The target is a bacterial co-chaperone DjlA N-terminal domain-containing protein.

Target sequence: MNEQTSAIIRALVPVAWADGEFADKEREVLDALLDAYEATEEEKAALRDYAKEKRTLDDINLQDLSAADRRVLLQLAVLVSFADGEQHAAESKLLSELVTKLKIPADEAKSVMAEAEARAKKNLKLL

Starting antibody Fv, numbered sequentially along each chain: VH: QVQLVQSGAEVKKPGASVKVSCKASGYNFFFSAIHWVRQAPGQGLEWMGYILNLNGKEKYNEKFKGKATMTSDTSASTAYMELSSLRSDDTAVYYCARKTPEDSALDYWGQGTTVTVSS VL: DIVMTQSPSTLSASVGDRVTITCKASQSISKFLAWYQQKPGKAPKLLISDASTLQSGVPSRFSGSGSGTEFTLTISSLQPDDFATYFCQQYLSYPWTFGQGTKLEIK

Computed backbone of the complex, before any changes:
């Protein structure tokens, strides 16, 4: 897994924690993403250790994330928000807070999230 | 309850192909990887590769590249492995298995599909 | 490829015995090792992951230890249900590889 992708995935841990708990369904999504990006078992273990402690959106290090990285992070955060097969109001609010934190212009964020949501709903409905 | 159910036994002639299915239930198939493991008669276990259902990405043990093709159908929660150009030494039991999200061990296995290749 | 070597290949024991099966890796695999039990005609069953983590539903008489290159599976008091073949497996690097197996037989 390259450094850019590693930084994006690491920033998802605070997103998964941000409603106060890190559920088994969210762990499944993150593990699948680590596999998709070809993380080594050592990289996965390090991320699991990082996830053991509660995190907040303030733990996201913006200096590690380019503008393009932040859009990718938002896309992946939408996938995490569908971990149990649907997105809830608390998770939608969390995504709005994330957009503000990442400093993504509102029109771009809307487009990114709409595309990611459509993709998540299509695949998750088949489950 | 996590379950992996494989297609039934197959008897094939050399040169034929076979497609084994593995239907998953009781968990989120889309966010999972399905691994394939073979066991020749009286032999140990050999890891063949996996398919990641999220994006269809495949990883093969080099030994089985060109022999095995792994696919999945997320709408049916089913993974497939096709073996081409069958030879008698492809006679084995073929298992599908789920990788645990907590570590990469294989926590649930299908019942196995026996493929017999004889002239 | 990382070669996994089990010893012994066959082990004869009686109900109530303490048995130990060893697995050696050709290079360090840290803790990334699993143990499986397989009975004739059945799929393998995961017993232990990460060298020492007992899987849910597996009896506490099973335990695993080790790291790096040398690992052990211990059954503290052998039961009739434990006669099977046992495999170790590394999952540090691809291709994932299994040991050749240890057949545990009734004496």
């Amino acid at each position: 897994m390259n450094e850019q992708t590693s930084a994006i995935i690491r920033a998802l841990v605070p997103v998964a924690w941000a409603d106060g708990e890190f559920a088994d369904k969210e762990r499944e999504v993150l593990d699948a993403l680590l596999d998709a990006y070809e993380a080594t078992e050592e990289e996965k273990a390090a991320l699991r250790d990082y996830a053991k402690e509660k995190r907040t959106l303030d733990d996201i290090n913006l200096q590690d994330l380019s503008a393009a990285d932040r859009r990718v992070l938002l896309q992946l955060a939408v996938l995490v928000s569908f971990a149990d097969g649907e997105q809830h109001a608390a998770e939608s609010k969390l995504l709005s807070e994330l957009v503000t934190k990442l400093k993504i212009p509102a029109d771009e964020a809307k487009s990114v999230m709409a595309e990611a949501e459509a993709r998540a709903k299509k695949n998750l409905k088949l489950l | 309850q996590v379950q992996l159910v494989q297609s039934g036994a197959e008897v094939k002639k050399p040169g034929a192909s076979v497609k084994v299915s593995c239907k998953a239930s009781g968990y989120n198939f889309f966010f999972s990887a399905i691994h394939w493991v073979r066991q020749a008669p009286g032999q140990g276990l050999e890891w063949m590769g996996y398919i990641l259902n999220l994006n269809g990405k495949e990883k093969y043990n080099e030994k089985f590249k060109g022999k095995a093709t792994m696919t999945s159908d997320t709408s049916a929660s089913t993974a497939y492995m096709e073996l081409s150009s069958l030879r008698s030494d492809d006679t084995a039991v073929y298992y599908c298995a789920r990788k645990t999200p907590e570590d990469s061990a294989l926590d649930y296995w299908g019942q196995g599909t026996t493929v017999t290749v004889s002239s | 490829d990382i070669v996994m070597t089990q010893s012994p290949s066959t082990l004869s024991a009686s109900v109530g015995d303490r048995v130990t099966i060893t697995c050696k890796a050709s290079q360090s695999i840290s803790k990334f090792l699993a143990w499986y039990q397989q009975k004739p005609g059945k799929a393998p069953k995961l017993l232990i992951s990460d060298a020492s983590t007992l899987q849910s539903g597996v009896p506490s008489r099973f335990s695993g230890s080790g790291s790096g290159t040398e690992f052990t599976l211990t059954i503290s008091s052998l039961q009739p249900d434990d006669f099977a073949t046992y495999f170790c497996q590394q999952y540090l690097s691809y291709p994932w590889t299994f040991g050749q197996g240890t057949k545990l037989e009734i004496k």

All structures here are predicted, and every binding outcome is computed from them rather than measured.

## Mutant 1: light-chain F32Y

Light-chain Phe32, in CDR-L1, rests against the target's helical Glu41, Glu42 and Ala45. F32Y is expected to weaken binding greatly. The mutant has no reliable pose, so we can only infer that this interface accommodates the added hydroxyl poorly. The starting sequence remains the working design.

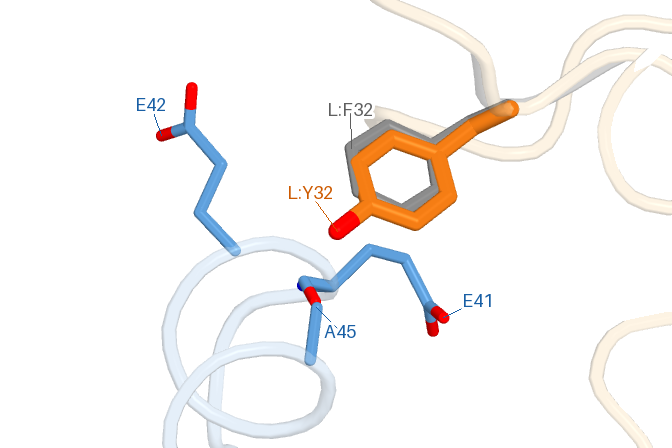
Light-chain F32Y is overlaid on the earlier pose, with the old side chain gray, the new one orange, and target Glu41, Glu42 and Ala45 blue. Dashes in these pictures mark polar contacts in a single prediction; the text goes by what most predictions agree on, which may be fewer bonds.

## Mutant 2: heavy-chain L52K

Heavy-chain Leu52, in CDR-H2, lies against target Asp35 and Ala36. Carrying L52K, the binder is predicted to attach far less firmly. No dependable pose emerges. Although Asp35 offers an opposite charge, burying lysine probably costs more than pairing repays. Leu52 stays.

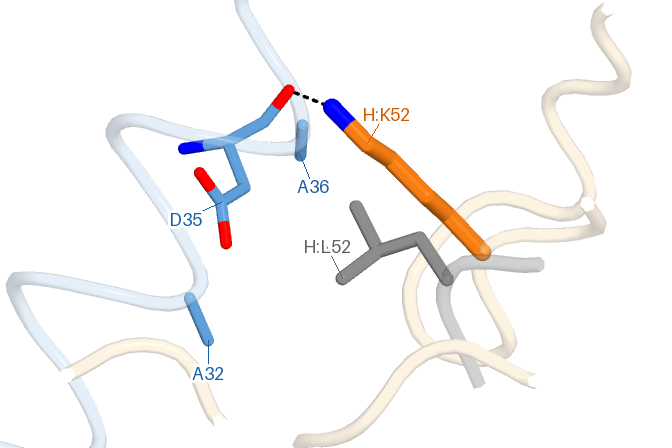
Heavy-chain L52K is shown with target Ala32, Asp35 and Ala36.

## Mutant 3: heavy-chain F31L

Heavy-chain Phe31, in CDR-H1, covers a hydrophobic patch of target Val29, Ala32 and Leu124. F31L sharply weakens predicted binding and leaves the pose uncertain. Leucine is also hydrophobic, which suggests that the patch needs the ring's size and flat shape. Phe31 is retained.

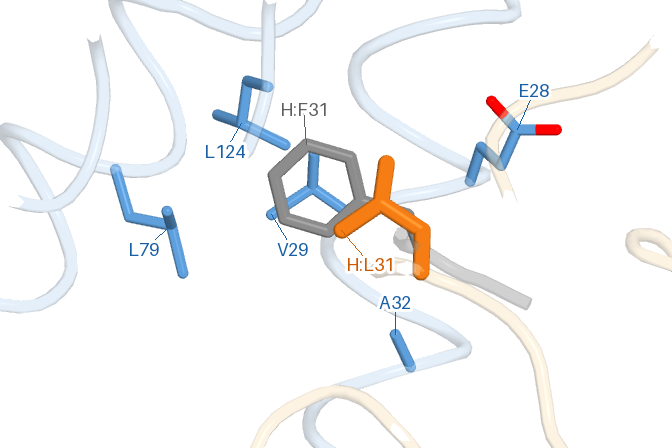
Heavy-chain F31L appears among target Glu28, Val29, Ala32, Leu79 and Leu124.

## Mutant 4: heavy-chain F30I

Neighboring heavy-chain Phe30 contacts target Asn123. With F30I, the modelled binder holds the target more loosely. Its placement is unresolved, but branched isoleucine may cover this helix less well than a broad ring. The working design keeps Phe30.

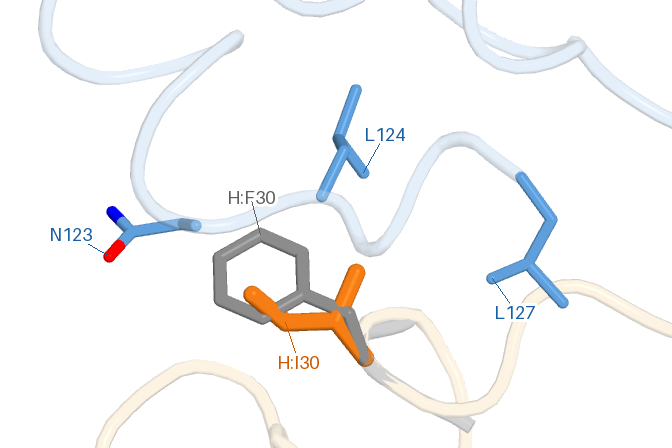
Heavy-chain F30I is drawn with target Asn123, Leu124 and Leu127.

## Mutant 5: heavy-chain F31K

We return to heavy-chain Phe31, over target Val29, Ala32 and Leu124. Versus the working design, F31K is predicted to bind far worse, with no trustworthy pose. Like leucine, lysine lacks the ring, and it probably pays a further price for bringing charge to a nonpolar patch. Phe31 stays.

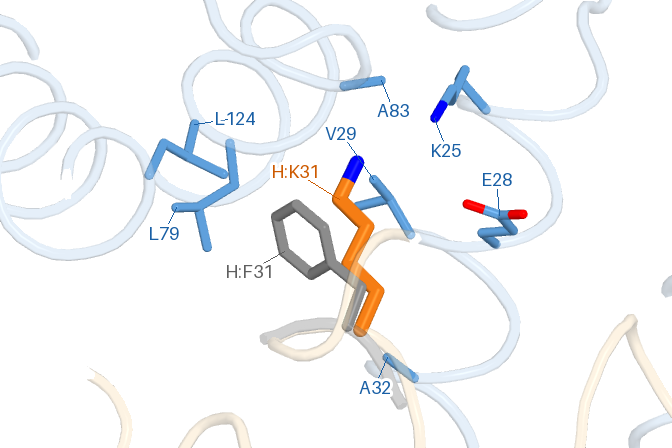
Heavy-chain F31K is overlaid on the earlier pose near target Glu28, Val29, Ala32 and Leu124.

## Mutant 6: heavy-chain E102W

Heavy-chain Glu102, in CDR-H3, makes a backbone hydrogen bond with target Arg48 and sits near the similarly charged Asp24. E102W is expected to improve binding.

Trp102 packs against target Phe22, Arg27, Leu47 and Arg48, keeps the backbone bond and adds another with Asp31. Heavy-chain Phe31 also gains contact with target Glu28. The likely benefit is twofold: a repulsion disappears, and a large ring meets nonpolar residues and the arginines' long side chains. This mutant becomes the working design.

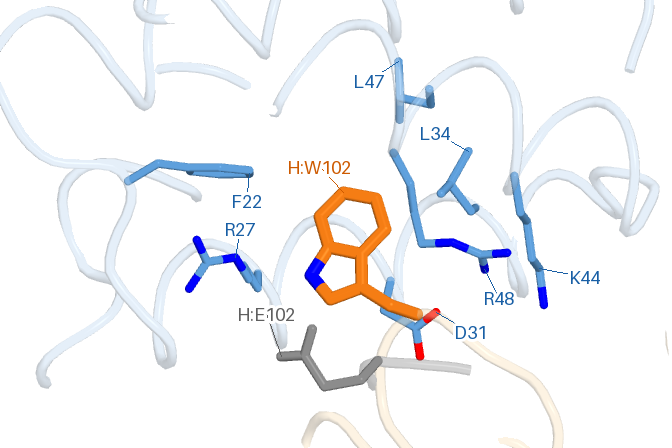
Heavy-chain E102W is shown with target Phe22, Arg27, Asp31, Leu47 and Arg48.

## Mutant 7: heavy-chain G56D, light-chain F32Y

Heavy-chain Gly56, in CDR-H2, has no persistent target contact, while light-chain Phe32 touches target Glu41, Glu42 and Ala45. Carrying G56D and F32Y, the binder is predicted to attach about as firmly as before.

Asp56 finds no steady partner, Tyr32 retains only Glu41, and heavy-chain Phe31 loses target Glu28. F32Y is costly in mutant 1, so perhaps heavy-chain Trp102 now anchors the complex enough to tolerate it, though G56D could also contribute. Neither substitution is kept.

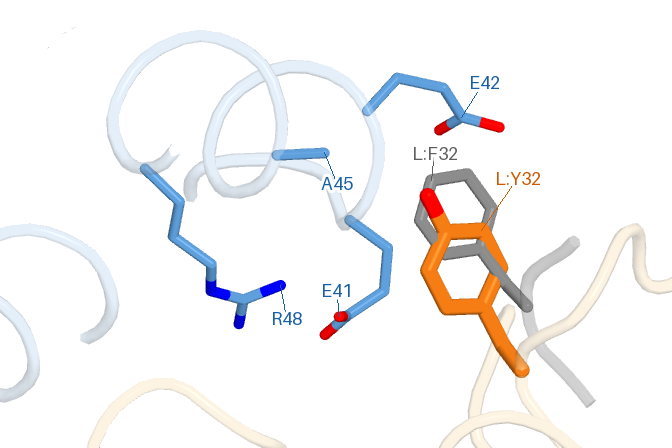
Light-chain F32Y appears beside target Glu41, Glu42, Ala45 and Arg48.

## Mutant 8: heavy-chain N55L

Heavy-chain Asn55, in CDR-H2, only grazes target Ala36. N55L leaves predicted binding essentially unchanged.

Leu55 now lies against target Ala36 and Tyr37. Heavy-chain Leu54 gains target Leu33 and Ala36, and heavy-chain Lys57 also reaches Ala36. However, heavy-chain Phe31 and Trp102 lose target Glu28 and Leu47, respectively. The gains and losses plausibly cancel, and Asn55 stays.

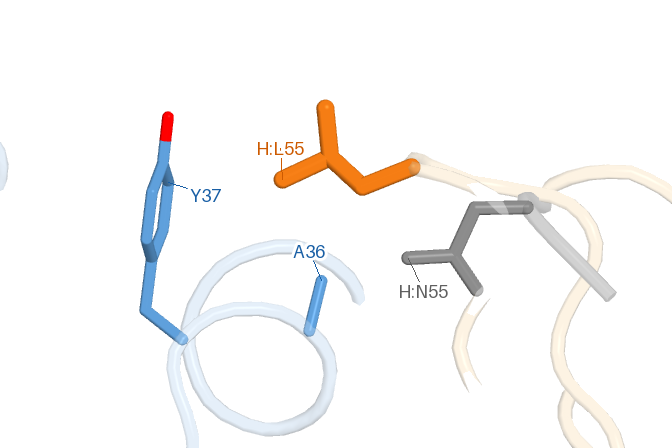
Heavy-chain N55L is drawn with target Ala36 and Tyr37.

## Mutant 9: light-chain Y91N

Light-chain Tyr91, in CDR-L3, leans on target Glu41. With Y91N, the modelled binder holds about as tightly as the working design. The smaller Asn91 hardly reaches Glu41, suggesting that this packing contributes little. The substitution is not carried forward.

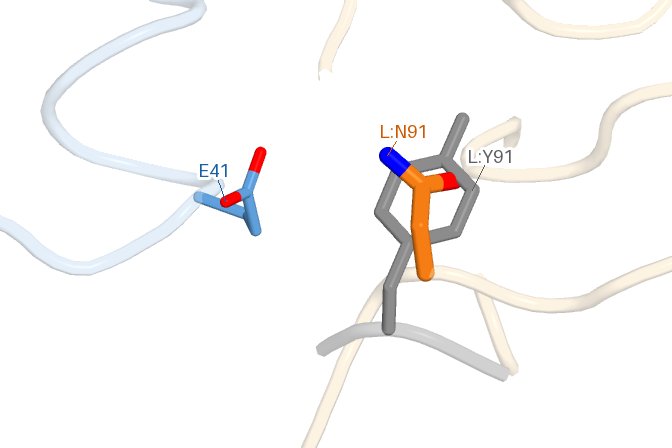
Light-chain Y91N is shown beside target Glu41.

## Mutant 10: light-chain Y91F

Y91F removes only the hydroxyl from the same light-chain tyrosine against target Glu41. Versus the working design, it is predicted to bind about equally well. Phe91 preserves the contact, and together the two mutants imply that neither hydroxyl nor ring is essential. Tyr91 remains.

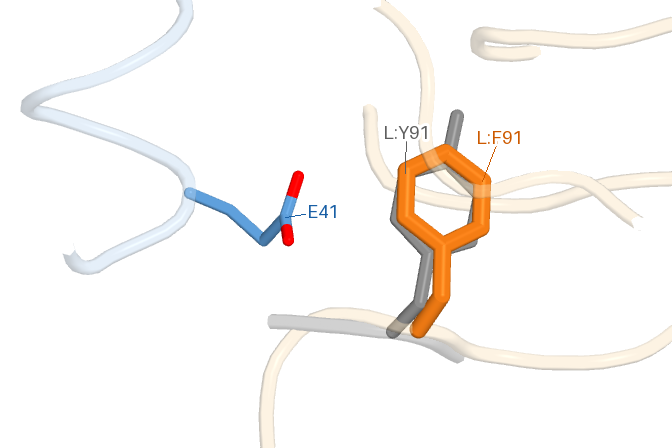
Light-chain Y91F is shown beside target Glu41.

## Mutant 11: heavy-chain W102G

Heavy-chain Trp102 contacts target Phe22, Arg27, Leu47 and Arg48, with backbone hydrogen bonds to Asp31 and Arg48. W102G is expected to weaken binding greatly, and no reliable pose is found. Glycine also avoids the original glutamate's repulsion, so tryptophan probably offers more than charge removal. Glycine may loosen the loop as well. Trp102 stays.

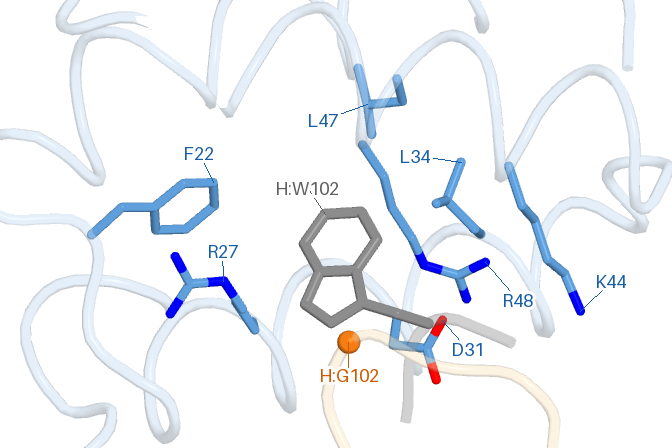
Heavy-chain W102G appears with target Phe22, Arg27, Asp31, Leu47 and Arg48.

## Mutant 12: heavy-chain K99G and W102G

Heavy-chain Lys99, in CDR-H3, forms salt bridges with target Asp31 and Asp35 near the like-charged Lys44, while Trp102 occupies its site by target Phe22 and Arg48. Carrying K99G and W102G, the binder is predicted to attach far less firmly, and its pose is uncertain. Because W102G alone already causes a large loss, we cannot tell what Lys99 contributes. Both substitutions are dropped.

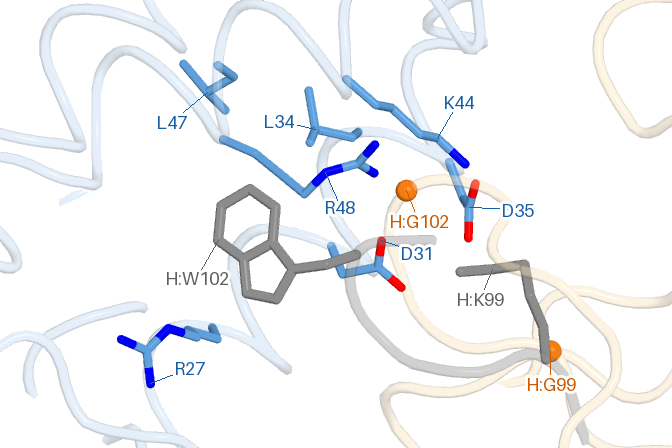
Heavy-chain K99G and W102G are overlaid on the earlier pose near target Arg27, Asp31, Asp35, Lys44 and Arg48.

## Mutant 13: heavy-chain D103H, light-chain L92H

In the working design, heavy-chain Asp103 in CDR-H3 brushes target Arg48, and light-chain Leu92 in CDR-L3 lightly touches target Glu41 and Glu42. Together, D103H and L92H strengthen predicted binding.

His103 still only brushes Arg48, whereas His92 hydrogen-bonds to Glu42. A polar donor plausibly suits this acidic helix better than leucine, and removing a negative charge may help too. Neither substitution is tested alone, so the credit belongs to the pair. Both enter the working design.

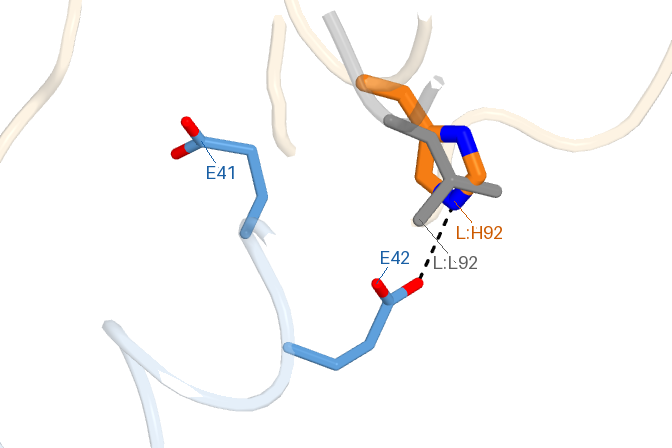
Light-chain L92H is drawn with target Glu41 and Glu42.

## Mutant 14: heavy-chain D107A

Heavy-chain Asp107, at the base of CDR-H3, makes no lasting target contact. With D107A, the modelled binder holds the target more tightly.

Ala107 makes none either. Heavy-chain Trp102 gains packing against target Asp31, while heavy-chain Lys99 loses its salt bridge to that residue and heavy-chain Ser104 loses a hydrogen bond to target Lys44. These contacts do not explain the gain; altered loop shape or reduced negative charge might. D107A joins the working design.

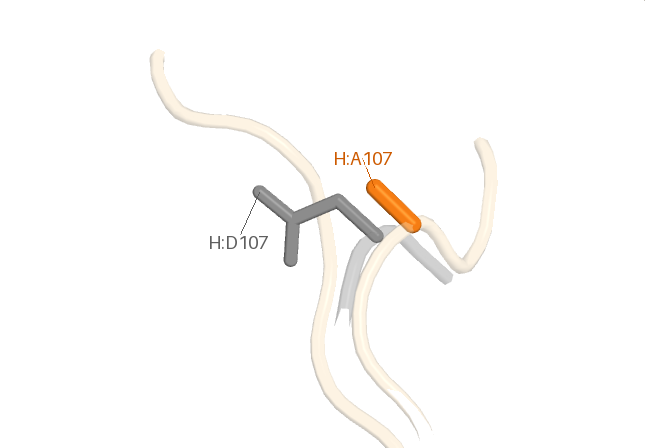
Heavy-chain D107A is shown with no target residue close enough to draw.

## Mutant 15: heavy-chain L54I

Heavy-chain Leu54, in CDR-H2, sits against target Ala32. Versus the working design, L54I is predicted to bind about equally well. Ile54 keeps that contact, so either hydrophobic shape seems adequate. Heavy-chain Lys57 loses its salt bridge with target Glu38 at little apparent cost. Leu54 is retained.

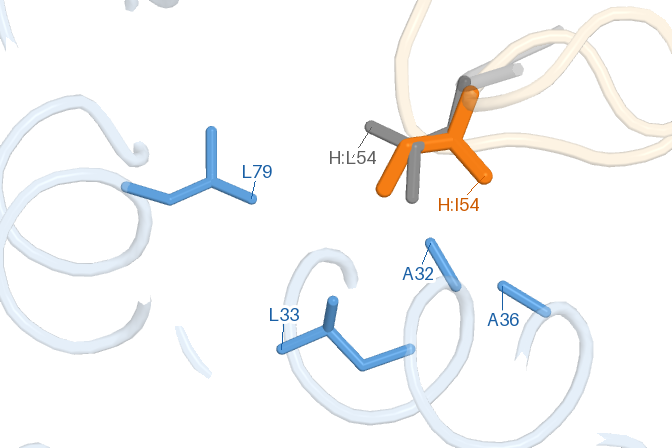
Heavy-chain L54I appears with target Ala32, Leu33, Ala36 and Leu79.

## The resulting design

The best design overall is mutant 14, which carries heavy-chain E102W, D103H and D107A with light-chain L92H. It is predicted to bind far better than the start, with a confidently modelled interface.

Final sequence: VH: QVQLVQSGAEVKKPGASVKVSCKASGYNFFFSAIHWVRQAPGQGLEWMGYILNLNGKEKYNEKFKGKATMTSDTSASTAYMELSSLRSDDTAVYYCARKTPWHSALAYWGQGTTVTVSS VL: DIVMTQSPSTLSASVGDRVTITCKASQSISKFLAWYQQKPGKAPKLLISDASTLQSGVPSRFSGSGSGTEFTLTISSLQPDDFATYFCQQYHSYPWTFGQGTKLEIK

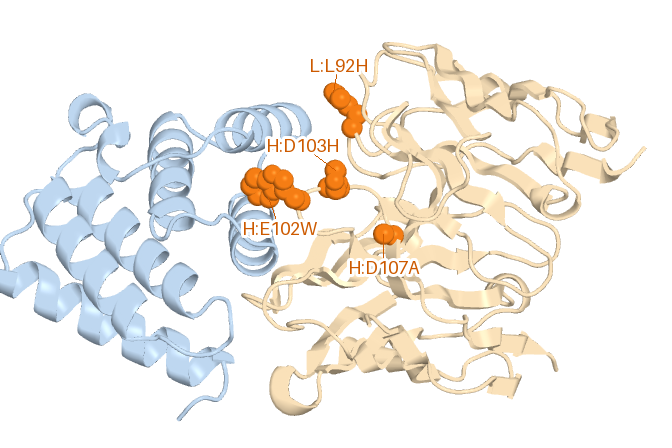
The whole final complex shows the target in pale blue, the binder in pale orange, and side chains that differ from the start as orange spheres.

## What this target wants

The predictions favor large aromatic side chains at two sites. Heavy-chain Trp102 lies against target Phe22, Arg27, Leu30, Asp31 and Arg48. Heavy-chain Phe31 covers target Glu28, Val29, Ala32, Leu79 and Leu124, with its neighbor Phe30 on target Asn123 and Leu124. Nonpolar residues at heavy-chain positions 52 and 54 suit the helix face around target Ala32.

Around this packing, the favored design meets target acids with positive or hydrogen-bonding groups. Heavy-chain Arg98, Lys99, Lys57 and Ser104 pair with target Glu28, Asp35, Glu38 and Glu41, respectively, and light-chain His92 with target Glu42, although their individual contributions are not isolated. It also sheds three acidic residues from CDR-H3. Light-chain position 91 and heavy-chain position 55 tolerate the substitutions tried, while phenylalanine is the safer choice at light-chain position 32.

The predictions argue against removing the rings at heavy-chain positions 30, 31 and 102, and against placing lysine at heavy-chain position 31 or 52, even with a target acid nearby.